# Side-chain edits in a minibinder against a cyclophilin TM1367-like protein

A tryptophan on a β-strand, grouped with a second tryptophan and two tyrosines, gave this binding site its aromatic character. The target was a cyclophilin TM1367-like domain-containing protein from unclassified Candidatus Bathyarchaeota, possibly a single domain of it, and the binder was a 63-residue miniprotein. However reasonable they look, the structures and binding effects described here were all computed, not measured.

Target sequence: MAEPKRIRFKFEGVGSVLVEVKEEWNPKTAKRILDSLPLTGRAMRWGDEVYFDVGLNINEENSRVDMEVGEVAFWPPGSAICLFFGRTPVSISDKPRAYSPVNPFGVVVEGLETLKKVRGGETVTVEKA

Starting binder sequence: NFFEAALEAFEEEIEEIKNSDFSPKDKKRPVRLAKLRMEYYIKYYKKEMKKAKKNGGKFKFLQ

A model of the two together, with the target as the first chain:
């Protein structure tokens, strides 16, 4: 695997976000998501986090709650993809923080400013880039 | 305190969804997801609080 894989999130009426997949962080999670593309959801906004459920049953893997700006993760209990771009309501600093453990699987490489424009309710599609 | 403020943020999100322009049908799944998120935060917070008590009282959520 010489080149990292990329996926694109298209938020209808807002724009696109390009994400580099970090397979080594959570290989089972990354594989399941890549194999399930394209995915569709309805975006929700919570502080500087955008999330949407995708209906995939993926177990907790190498999970954490402390995130960096631009990290993308999967939340197993709700089958949700979460994109973090700043403080969430449970953050203890300016860094993002998940409300319970998530499996990180990617990093935003383009479109961080697009995430700031997602207000909630937008259709989002996820596809190979 | 920090835990109460976080719960208020979850409750505010749930109320925002309920009061949005979405149809009642379109609110059902997002409300359920937001409630589940709050449920799991509470479970995680309690689990971390028990660990902190065993380890001399250091609790990350209060730093």

The binder met the target with two helices and nearby loops. Its Phe10 and Glu13 in helix 1, and Leu33, Leu36, Arg37, Tyr40 and Tyr41 in helix 2, covered the target's aromatic cluster of Trp46, Tyr51, Trp75 and Tyr99. Each variant was built from and compared with the parent sequence, meaning the best design at that point.

## R37E/K60H

R37E/K60H was predicted to be strongly deleterious and was dropped. In the parent sequence, Arg37 lay against all four rings of the target's cluster and hydrogen-bonded to both tyrosines, while Lys60, in the C-terminal loop, formed a salt bridge with target Asp66. The variant could not be placed reliably on the target. Glutamate's short, negative side chain probably could not replace arginine among the rings, though losing the lysine may also have mattered.

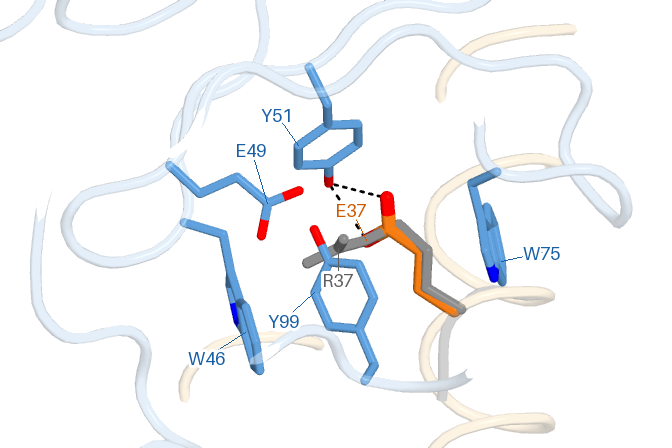
R37E, with the old side chain in gray, the new one in orange, and target Trp46, Glu49, Tyr51, Trp75 and Tyr99 in blue. The close-ups each come from a single predicted structure, whose polar contacts are dashed; some don't hold up in repeat predictions, and the text doesn't count them.

## A9R/F10M

A9R/F10M gave a large predicted loss, so the parent sequence stood. Binder Ala9 had rested against target Pro89, and binder Phe10 against target Trp46 and Tyr99. No dependable complex emerged for the variant. Arginine may have crowded the proline, or flexible methionine may have been a poor substitute for a flat ring.

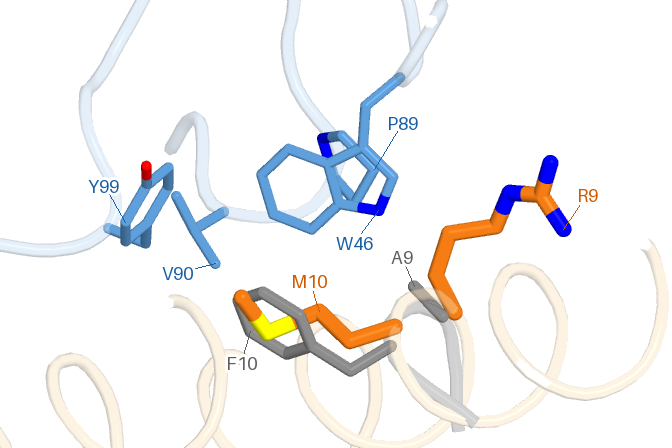
A9R/F10M laid onto the parent sequence's pose, with target Trp46, Pro89, Val90 and Tyr99.

## F22Y/F61R

F22Y/F61R was predicted to be neutral and was not kept. In the loop between the binder's helices, Tyr22 retained the contact with target Gly121, added a hydrogen bond to its backbone and reached target Arg42. Binder Arg61 lost the contact that phenylalanine had made with target Arg97, as might be expected of like charges. The effects may have cancelled, or both may have been small.

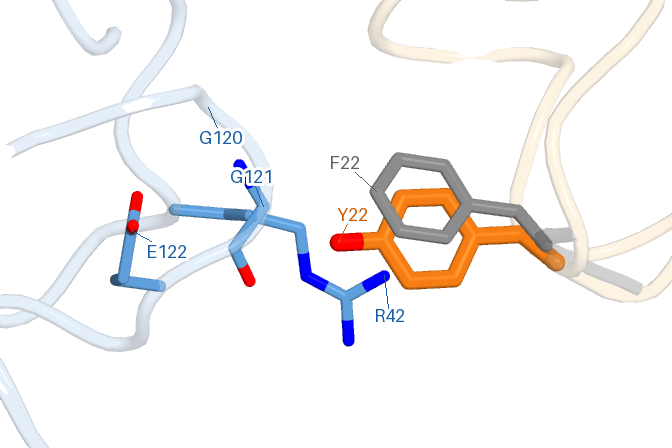
F22Y beside target Arg42, Gly120, Gly121 and Glu122.

## E39K/Y41F

E39K/Y41F was expected to enhance affinity, and the variant became the parent sequence. Position 39 in helix 2 had no lasting contact with the target before or after. Binder Phe41 lay against target Val90 and Tyr99 just as tyrosine had, and binder Lys60 gained a backbone hydrogen bond to target Arg97. Removing a hydroxyl may have suited this largely nonpolar spot, but an indirect effect of the charge reversal could not be excluded.

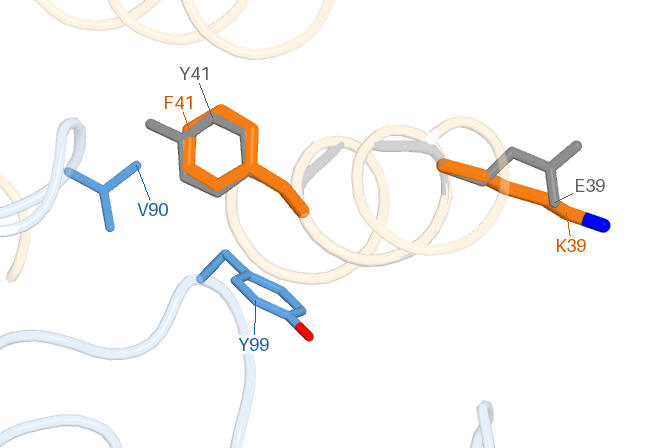
E39K/Y41F with target Val90 and Tyr99.

## E13Q/Y44H

E13Q/Y44H brought a predicted gain, and both edits were carried forward. Binder Gln13 kept glutamate's contacts with target Trp46 and Tyr51, including the hydrogen bond to the tyrosine, and added one to the backbone of target Arg45. An amide can donate hydrogen bonds where a carboxylate cannot, which may explain the gain. Binder His44 met the same target residues as tyrosine had (Val65, Ser100 and Pro101), leaving its share unclear. Elsewhere, binder Leu33 reached target Trp75, and binder Phe61 made a backbone hydrogen bond to target Arg97.

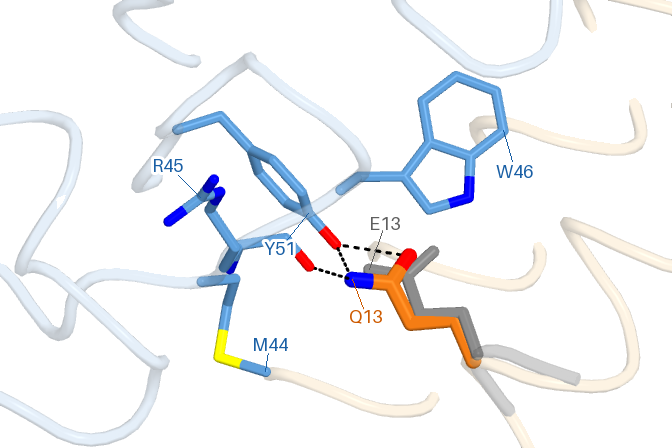
E13Q among target Met44, Arg45, Trp46 and Tyr51.

## R37L/K60W

R37L/K60W was far inferior by the score and was discarded. The variant had no trustworthy binding mode. Binder Lys60 had by then only grazed target Arg97, so suspicion fell mainly on the loss of binder Arg37. Leucine offers nonpolar surface to the rings but has neither arginine's positive charge nor its hydrogen-bond donors.

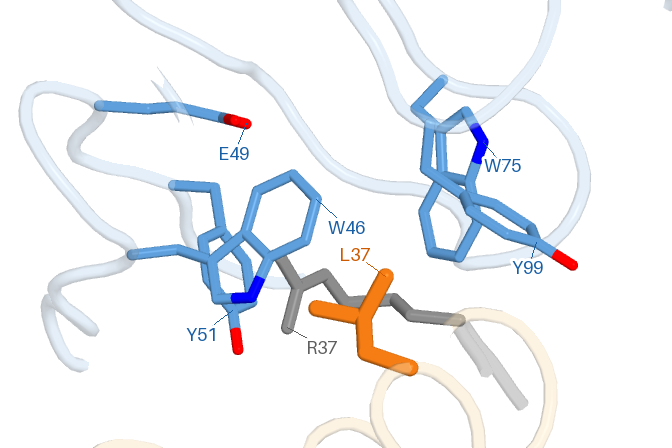
R37L with target Trp46, Glu49, Tyr51, Trp75 and Tyr99.

## D26E/F61Y

D26E/F61Y left predicted binding about the same, and the parent sequence was retained. In helix 2, Asp26 had scarcely reached target Arg42, whereas the longer Glu26 formed a salt bridge with it. Binder Tyr61 stayed against target Arg97 but lacked the backbone hydrogen bond, and binder Phe10 picked up target Val90. The exchange of one polar interaction for another may have been roughly even.

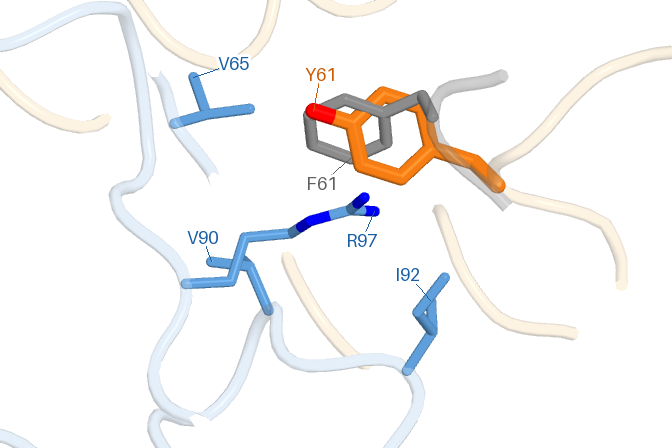
F61Y near target Val65, Val90, Ile92 and Arg97.

## F2A/F10M

The F2A/F10M variant was predicted to bind much more weakly and was rejected. Binder Phe2 had leaned on target Val90, while alanine made no consistent contact. Binder Met10 still touched target Trp46 and Tyr99. Binder Leu62 gained target Val90, but packing was lost between binder Ala9 and target Pro89, and between binder Gln13 and target Tyr51. Removing two rings probably loosened the seating of helix 1, though neither edit could be blamed alone.

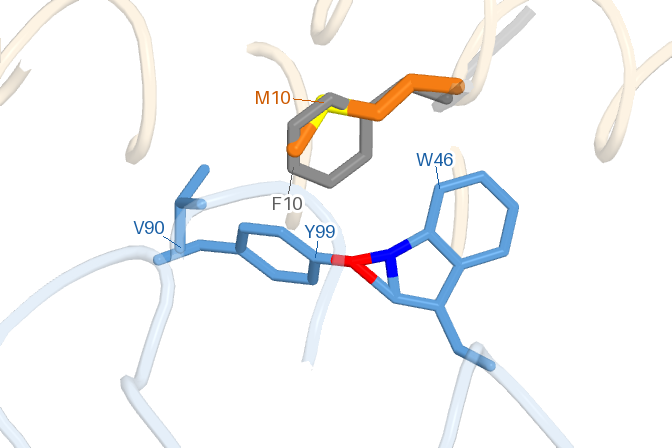
F10M with target Trp46, Val90 and Tyr99.

## D26E/P30Q

D26E/P30Q was predicted to be beneficial and entered the parent sequence. Binder Glu26 rested against target Arg42, this time without a salt bridge, and binder Gln30 took over proline's contact with target Met44. Binder Phe22 also reached that methionine. In return, binder Gln13 lost its packing with target Tyr51, and binder Leu33 lost target Trp75 and Gly78.

These contacts did not clearly explain the gain. Replacing a proline may have steadied helix 2, which would fit the earlier neutral pair containing D26E, but P30Q was never tested alone.

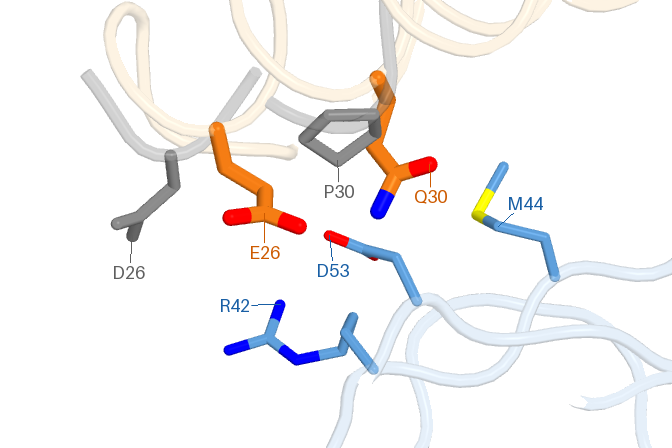
D26E/P30Q alongside target Arg42, Met44 and Asp53.

## K60V/L62G

K60V/L62G was about level with the parent sequence by the score and was not adopted. Binder Lys60 had only brushed target Arg97, and binder Leu62 had been similarly loose against target Ile92 and Arg97. Valine held no stable contact, while glycine formed a backbone hydrogen bond to that arginine. The two original loop side chains seemed to contribute little.

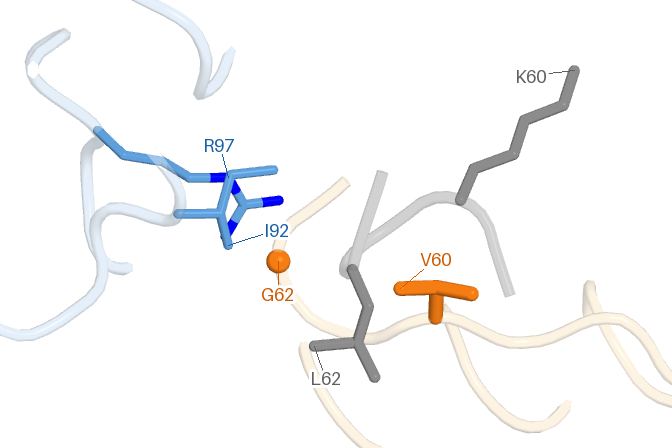
K60V/L62G with target Ile92 and Arg97.

## L36Y/F41Y

L36Y/F41Y was expected to reduce affinity sharply and was set aside. Binder Leu36 had sat against target Trp75, and binder Phe41 against target Val90 and Tyr99. The variant's placement was too uncertain to assign contacts. Because the starting design had accommodated Tyr41, a bulky ring at position 36 was the likelier cause, although the restored hydroxyl may have added to the cost.

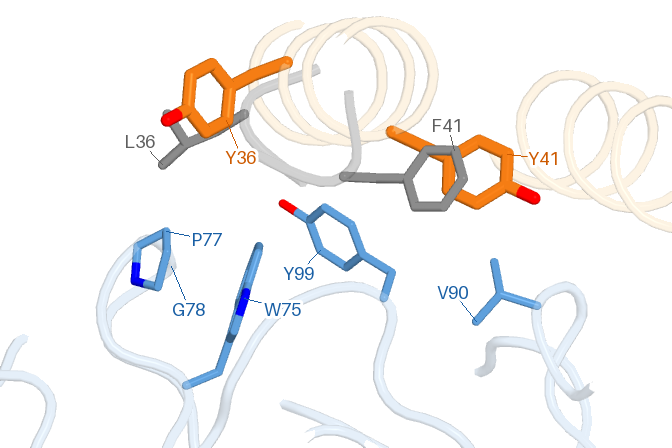
L36Y/F41Y with target Trp75, Pro77, Gly78, Val90 and Tyr99.

## R29K/F41Q

R29K/F41Q produced a large predicted loss and was not carried forward. Binder Lys29 preserved arginine's salt bridge with target Asp53. Binder Gln41 still met target Tyr99 but no longer Val90. Binder Leu33 also parted from target Asp53, and binder Phe61 lost its backbone hydrogen bond to target Arg97. With the salt bridge intact, the polar replacement of a nonpolar ring seemed the more probable explanation.

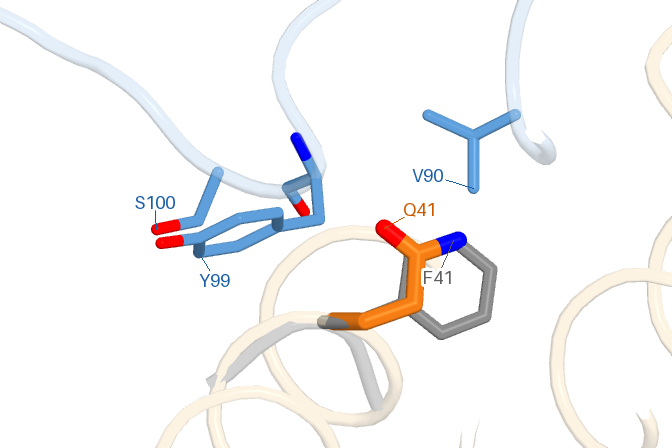
F41Q beside target Val90, Tyr99 and Ser100.

## A9E/F41S

A9E/F41S was predicted to be highly deleterious, leaving the parent sequence unchanged. Binder Glu9 remained against target Pro89, while binder Ser41, like glutamine before it, kept target Tyr99 and lost Val90. Binder Gln13 lost its hydrogen bond to target Tyr51, and binder Ile17 and Phe22 left target Met44. New contacts with target Gly120 and Arg42, including a salt bridge from binder Glu26, did not compensate. This again suggested a need for nonpolar bulk at position 41, though the charge at position 9 may have contributed.

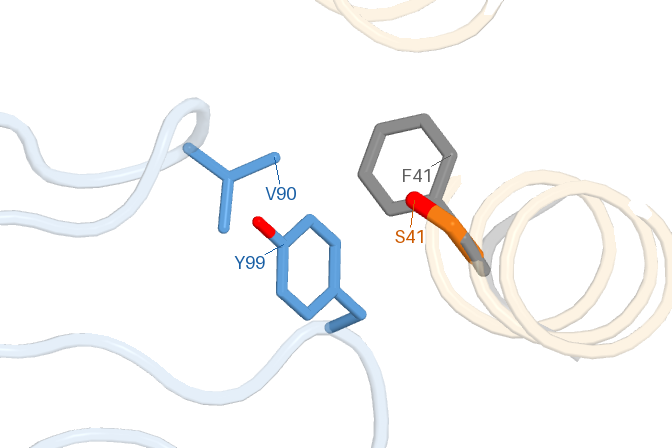
F41S with target Val90 and Tyr99.

## R37N/Q63Y

With R37N/Q63Y, the binder was predicted to bind far more weakly, and both edits were dropped. No convincing arrangement of the complex was found. The binder's terminal Gln63 had made only glancing contact with target Ile92, so the loss more likely came from position 37. Asparagine can form hydrogen bonds, but it is uncharged and was probably too short to span the aromatic cluster.

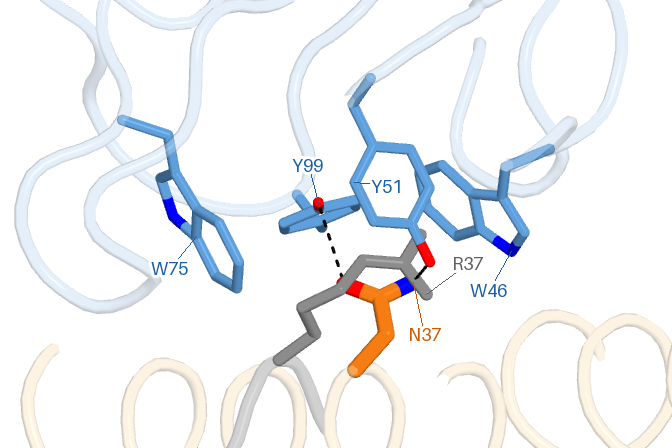
R37N with target Trp46, Tyr51, Trp75 and Tyr99.

## I17W/Q63Y

I17W/Q63Y was markedly inferior by the score and was rejected. In helix 1, Trp17 touched target Met44 as isoleucine had, and binder Tyr63 remained marginal at target Ile92. Binder Phe22 lost its contact with the methionine, while binder Glu26 gained a salt bridge with target Arg42. The large indole may have displaced binder Phe22, but such modest contact changes did not fully explain so large a loss.

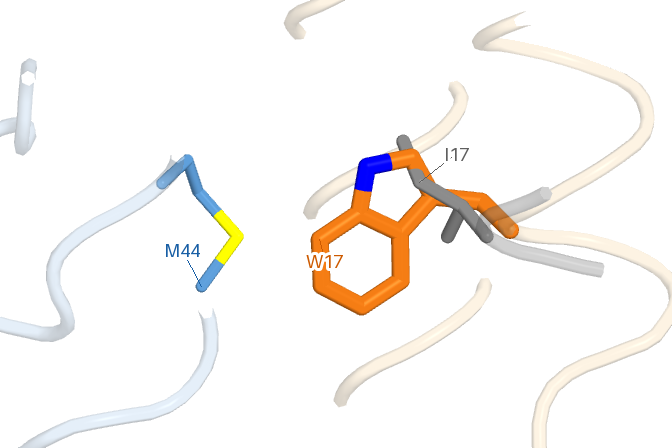
I17W next to target Met44.

## F10H/R37Y

F10H/R37Y was expected to reduce affinity greatly and was not kept. Binder His10 touched and hydrogen-bonded to target Tyr99 but gave up target Trp46. Binder Tyr37 lay against target Tyr51, Trp75 and Gly78 and bonded to the backbone of target Asp53. It lacked arginine's contacts with target Trp46 and Tyr99 and its hydrogen bonds to the tyrosines.

The binder shifted, gaining contacts with target Arg97 and Arg119 and losing others with target Ile92 and Met44. Both edited positions had let go of target Trp46, which may have unseated the original arrangement.

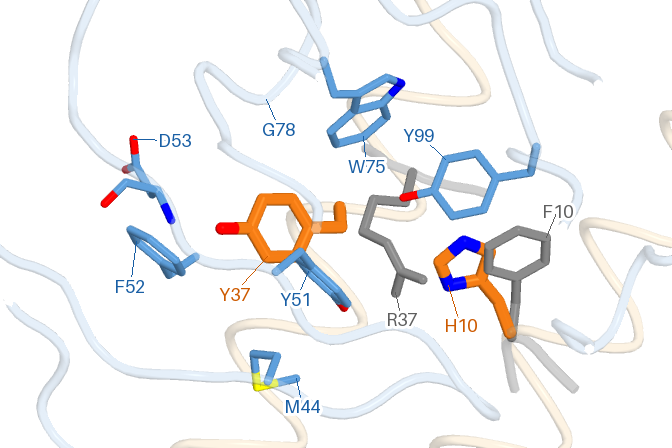
F10H/R37Y with target Met44, Tyr51, Asp53, Trp75, Gly78 and Tyr99.

## The resulting design: E13Q/D26E/P30Q/E39K/Y41F/Y44H

The best design overall combined E39K/Y41F, E13Q/Y44H and D26E/P30Q. It was far superior to the starting design by the score, and its interface was predicted with confidence.

Final binder sequence: NFFEAALEAFEEQIEEIKNSDFSPKEKKRQVRLAKLRMKYFIKHYKKEMKKAKKNGGKFKFLQ

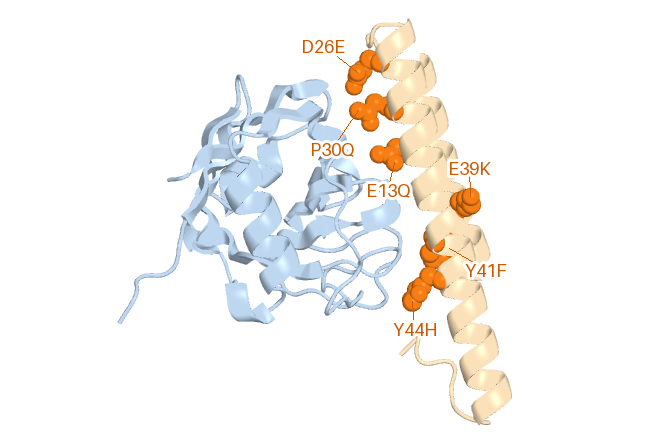
The whole final complex, with the target in pale blue, the binder in pale orange and the side chains that differ from the start as orange spheres.

## What the predictions favored for this target

The predictions favored a long, positive hydrogen-bond donor at binder position 37, where arginine engaged target Trp46, Tyr51, Trp75 and Tyr99. Every variant with glutamate, leucine, asparagine or tyrosine there showed a large predicted loss, though each carried a second edit. Around it, the best design used phenylalanines at binder positions 2, 10 and 41 to cover target Val90, Ile92, Trp46 and Tyr99, with compact nonpolar residues at positions 9, 17 and 36.

The favored polar residues were glutamine at binder position 13, bonding to target Tyr51 and the Arg45 backbone, and glutamate and glutamine at positions 26 and 30, against target Arg42 and Met44. Binder loop positions 22 and 60 to 62 appeared more tolerant, and an extra hydrogen bond or salt bridge did not ensure a predicted gain. As far as paired edits could show, the changes to avoid in the binder were replacing Arg37, removing the rings at positions 2 and 10, putting a polar, nonaromatic residue at 41, and enlarging the side chains at 9, 17 or 36.